The target is a YcfA family protein, with this sequence: MKKISPTDWKTQVRIFEKAGCTFIRQSGDHLIFHHPSAKRAVVIPRYDEVPVTIILNNMKTIGMTREDYLRQIHE

The starting antibody Fv, numbered sequentially along its heavy (H:) and light (L:) chains, was: VH: QVQLQESGPGLVKPSQTLSLTCSFSGFSLPTNYYGLGWIRQPSGKGLEWLAHIHWDDSKNYNPSLKSRLTISKDTSKNQVSLKITSVTAADTAVYFCAHSYHPNQPYRYWGQGTLVTVSS VL: DIQMTQSTSSLSASVGDRVTITCRASQSIGINLNWYQQKPGKAVKLLIYYAAIDFSGVPSRFSGSGSGTDYTLTISSLQQEDFATYFCQQDLSSSTTFGQGTKLEIK

Every structure and binding outcome described here was computed, not measured.

The first trial paired L:G30E with L:N32L, and predicted binding was weaker. L:Gly30 had only grazed target Gln26, and L:Asn32 target Phe23. The variant could not be placed reliably on the target, so the cause stayed unclear, and the starting design remained the current lead.

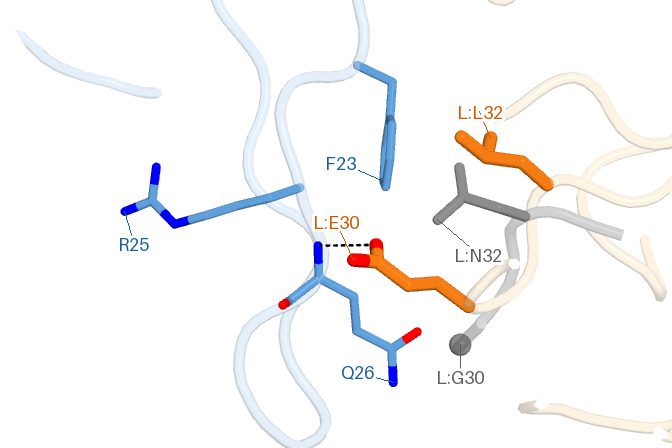
L:G30E and L:N32L near target Phe23, Arg25 and Gln26, with old side chains gray, new ones orange and target residues blue. In every panel, a dashed line is a polar contact in that particular model; the text follows the consensus of the predictions, so the two can differ.

Trial 2 made L:I31V alone, and the modelled interaction got stronger. Valine kept isoleucine's backbone hydrogen bond to target Gln26 and its packing against Leu31 and Arg46, but rested on Gln26 instead of Phe23. One carbon shorter, it probably fitted more comfortably. This became the current lead.

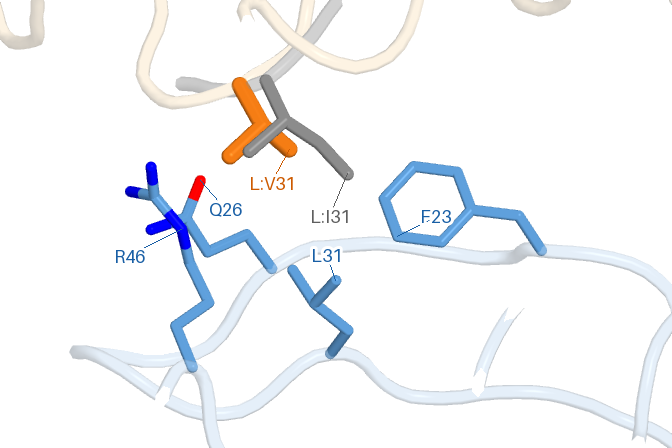
L:I31V among target Phe23, Gln26, Leu31 and Arg46.

Trial 3, H:H102T with L:G30S, was predicted to impair binding severely. H:His102 had merely brushed target Thr22, and L:Gly30 target Gln26. No dependable binding arrangement emerged, and those faint contacts hardly explained such a drop.

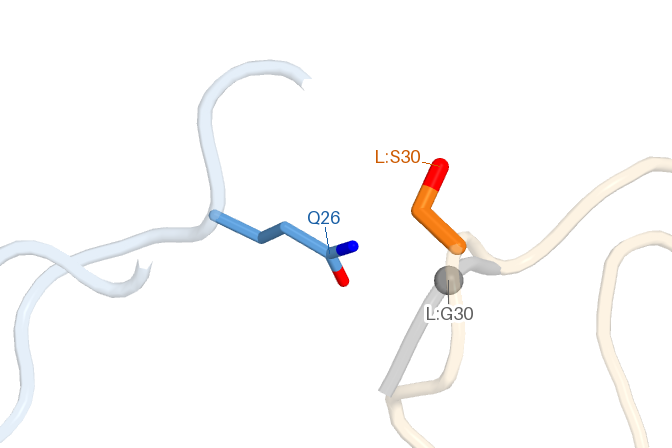
L:G30S beside target Gln26, overlaid on the earlier design's pose.

Trial 4 combined H:T31S with H:H102T, was expected to enhance affinity, and was kept. Neither new residue touched the target steadily, but H:Tyr101 now packed against target Thr22, perhaps through a shift in its loop. Since H:H102T was tolerated here, L:G30S became the likelier culprit in trial 3.

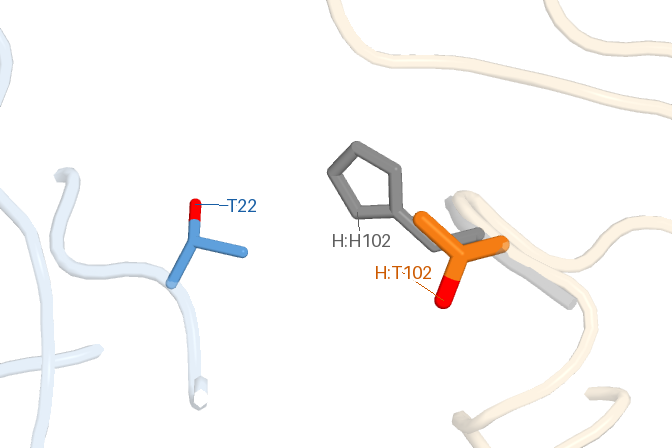
H:H102T near target Thr22.

In trial 5, H:Y33F and L:I53L made the modelled interaction much weaker. H:Tyr33 had lain against target Pro36, and L:Ile53 against the target's helical Trp9, Lys10, Val13 and Arg14. The variant's placement was uncertain, and either the missing hydroxyl or leucine's different branching could have mattered.

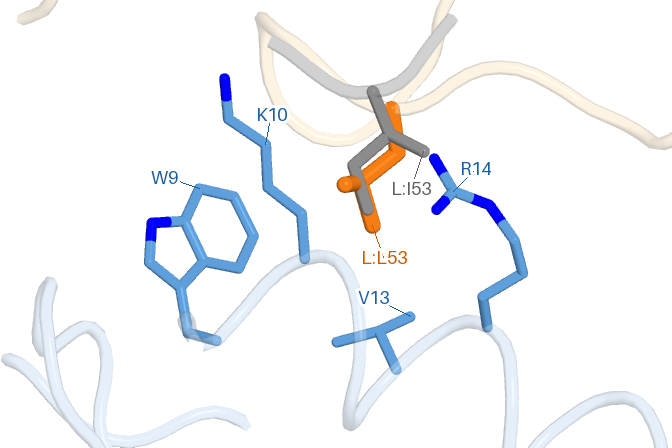
L:I53L with target Trp9, Lys10, Val13 and Arg14.

Trial 6 introduced H:Q105N and L:L33F, which were predicted to boost binding and were carried forward. The shorter amide of H:Asn105 preserved a hydrogen bond to the backbone of target Phe23. L:Phe33, like the leucine before it, made no lasting contact, but L:Val31 gained packing on target Phe23. Either mutation might have settled the loops more closely.

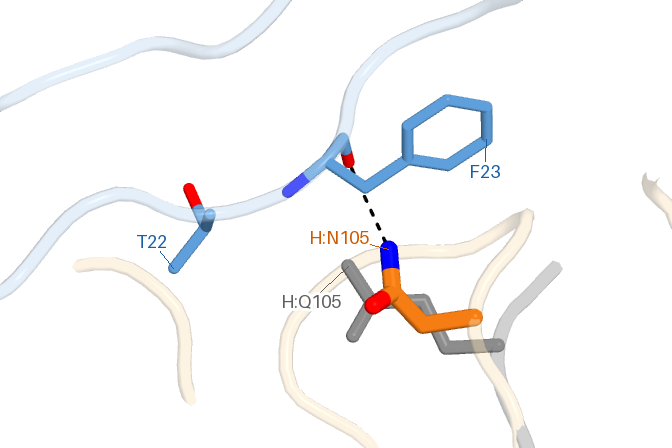
H:Q105N beside target Thr22 and Phe23.

Trial 7 brought together H:N32P, H:Y33Q, L:V31I and L:N32L, and predicted binding was far weaker. H:Tyr33 had packed against target Thr22, His34 and Pro36 and hydrogen-bonded to His34, whereas glutamine only skimmed Gly20. H:Pro32 lost a faint touch on target Pro36, and L:Ile31 undid an earlier gain. Although L:Leu32 packed on target Phe23, H:Asn105 lost its bond to that residue, L:Tyr49 its hydrogen bond to target Glu17, and L:Tyr50 its contact with target Phe33. These losses probably outweighed the new packing.

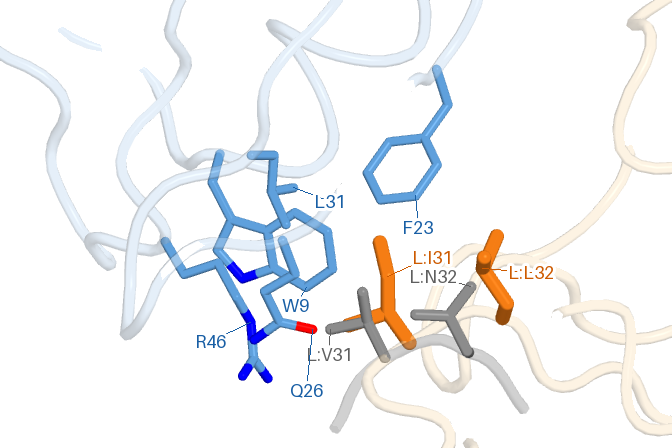
L:V31I and L:N32L with target Trp9, Phe23, Gln26, Leu31 and Arg46.

Trial 8, with H:Y101H, L:V31H, L:N32F and L:D54K, was expected to reduce affinity sharply. L:Asp54 had formed a salt bridge with target Arg14, which lysine would plausibly repel. The other mutations altered the ring lying on target Thr22 and put bulkier groups near target Phe23. Without a trustworthy model of the complex, blame could not be divided.

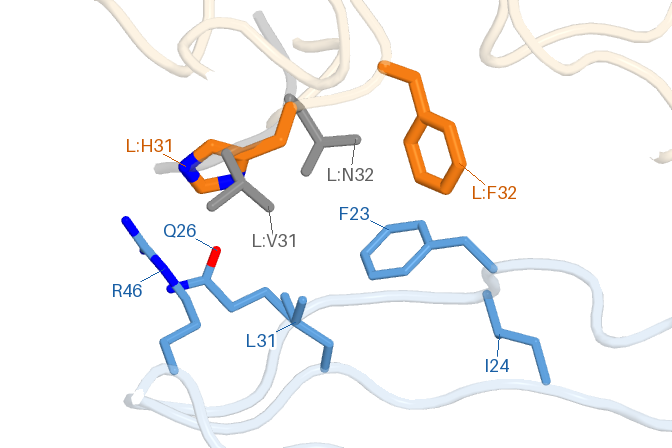
L:V31H and L:N32F near target Phe23, Ile24, Gln26, Leu31 and Arg46.

Trial 9 tested L:A52E alone, and predicted binding was essentially unchanged. Glutamate retained alanine's packing on target Trp9 and added a salt bridge to Arg46. The cost of stripping water from the charges may have offset their attraction. The current lead stood.

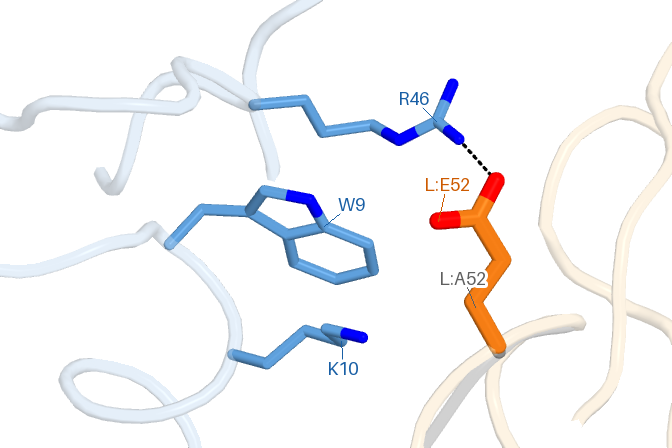
L:A52E with target Trp9, Lys10 and Arg46.

In trial 10, H:Y33N and H:N105T left the modelled interaction about as strong as before, and were not kept. H:Asn33 only grazed target Thr22 and His34, giving up tyrosine's packing and hydrogen bond, while H:Thr105 packed on target Phe23 instead of bonding to its backbone. Either that packing compensated, or the lost contacts were worth less than they appeared.

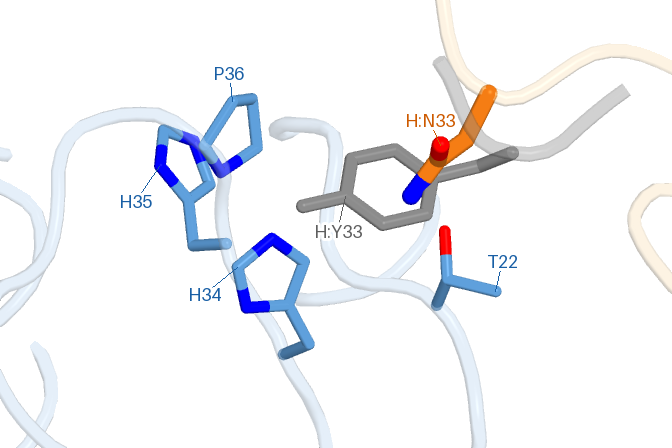
H:Y33N near target Thr22, His34, His35 and Pro36.

Trial 11 combined L:F33L, L:A52E, L:I53V and L:D91S, was predicted to improve binding, and became the current lead. L:Glu52 again bridged to target Arg46, while the smaller L:Val53 held target Trp9, Lys10 and Arg14 but released Val13. The restored L:Leu33 and the new L:Ser91 made no steady contact. Elsewhere, L:Tyr49 gained packing on target Glu17 and L:Val31 left target Phe23. Because L:A52E alone had been neutral, the gain probably needed at least one of the other mutations.

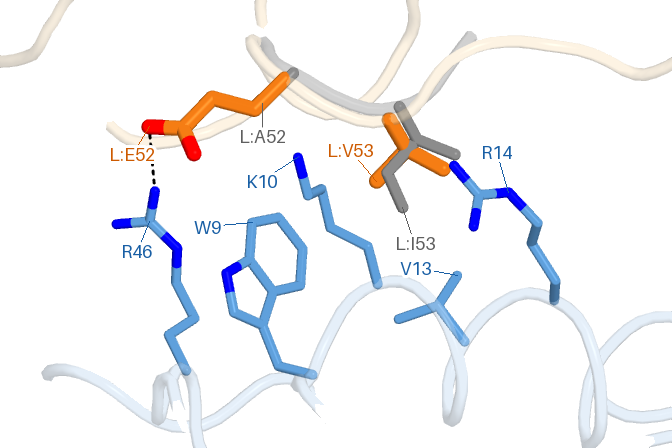
L:I53V and L:A52E with target Trp9, Lys10, Val13, Arg14 and Arg46.

Trial 12, H:N105S plus L:G30K, was predicted to diminish binding greatly, and gave no reliable complex. Serine may have been too short to reach the backbone of target Phe23, or the loop beside target Gln26 may have needed glycine's flexibility.

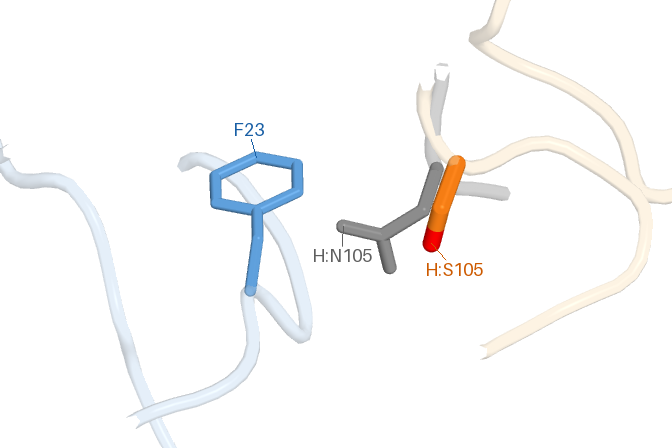
H:N105S beside target Phe23, overlaid on the earlier design's pose.

With H:N105L and H:R108Y in trial 13, the modelled interaction got far weaker, and its geometry was uncertain. Leucine's side chain could not hydrogen-bond to target Phe23, and tyrosine could not replace the salt bridge from H:Arg108 to target Glu17. Trial 10 had tolerated losing that hydrogen bond, which cast suspicion on the lost charge or leucine's bulk.

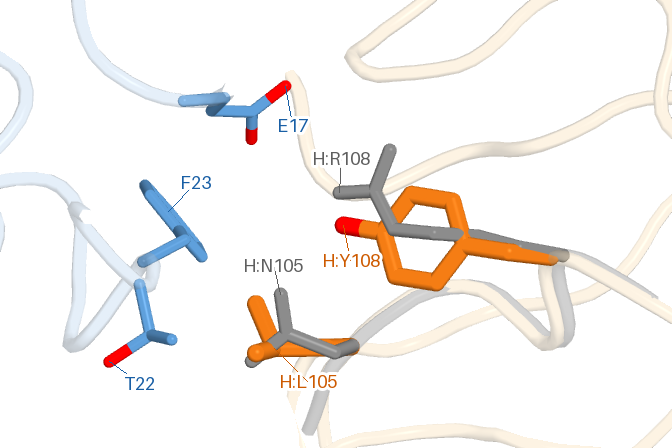
H:N105L and H:R108Y with target Glu17, Thr22 and Phe23, overlaid on the earlier design's pose.

Trial 14 joined H:N105I to L:G30S and was expected to reduce affinity substantially. No convincing placement was found. Isoleucine removed the amide that bonded to target Phe23, but the glycine near target Gln26 was also suspect, since every variant replacing it had fared worse.

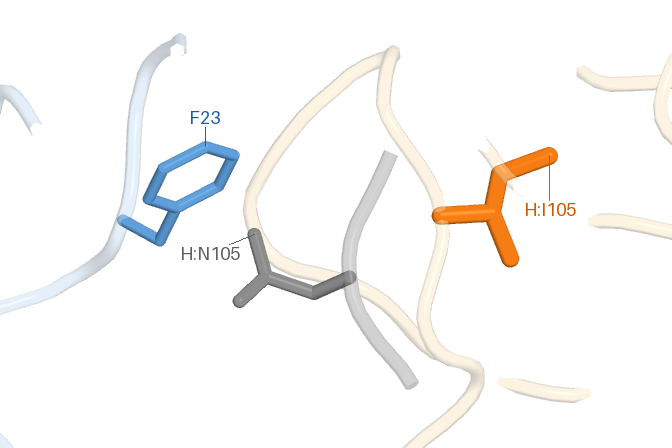
H:N105I next to target Phe23.

In trial 15, H:Y101H and L:Y50V were predicted to impair binding heavily. H:His101 kept the packing on target Thr22 and added a hydrogen bond. L:Tyr50, however, had spanned target Val13, Glu17, Phe23 and Phe33 and hydrogen-bonded to Glu17, whereas valine reached only Trp9 and Phe23. L:Tyr49 traded its own bond to target Glu17 for packing on Val13, and L:Glu52 gained a salt bridge to target Lys10. Losing the ring and hydroxyl of L:Tyr50 seemed the likelier cause.

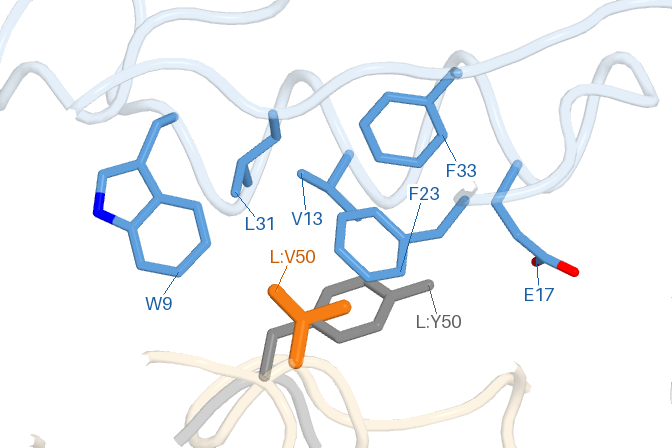
L:Y50V among target Trp9, Val13, Glu17, Phe23, Leu31 and Phe33.

The best design came from trial 11, with far stronger predicted binding than the start. It carried H:T31S, H:H102T, H:Q105N, L:I31V, L:A52E, L:I53V and L:D91S.

Its sequence was: VH: QVQLQESGPGLVKPSQTLSLTCSFSGFSLPSNYYGLGWIRQPSGKGLEWLAHIHWDDSKNYNPSLKSRLTISKDTSKNQVSLKITSVTAADTAVYFCAHSYTPNNPYRYWGQGTLVTVSS VL: DIQMTQSTSSLSASVGDRVTITCRASQSIGVNLNWYQQKPGKAVKLLIYYAEVDFSGVPSRFSGSGSGTDYTLTISSLQQEDFATYFCQQSLSSSTTFGQGTKLEIK

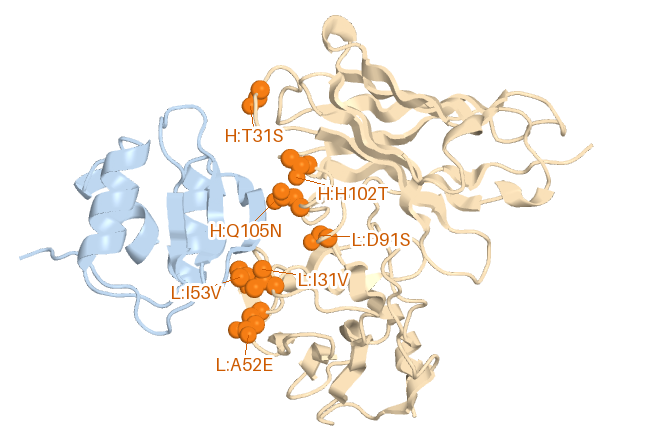
The final complex, with the target pale blue, the binder pale orange and side chains that differ from the start as orange spheres.

Overall, the predictions favored surrounding target Glu17 with a positive charge at H:Arg108 and hydrogen-bond donors at L:Tyr49 and L:Tyr50, the latter also covering the hydrophobic patch of target Val13, Phe23 and Phe33. They favored compact, branched side chains at L:Val31, against target Gln26, Leu31 and Arg46, and at L:Val53, against the target's helix. Acidic L:Asp54 and L:Glu52 matched target Arg14 and Arg46, though the latter bridge brought no gain alone. Along the target's strand, H:Tyr33 and H:Tyr101 covered Thr22 and a small polar residue, H:Asn105, met Phe23, although H:Tyr33 and H:Asn105 could be replaced together.

The predictions argued against replacing L:Gly30, enlarging L:Asn32, shrinking L:Tyr50, swapping L:Val53 for leucine, putting a large hydrophobic residue in place of H:Asn105, or giving up the charges of L:Asp54 and H:Arg108. Each of those warnings is an inference from mutations made in combination.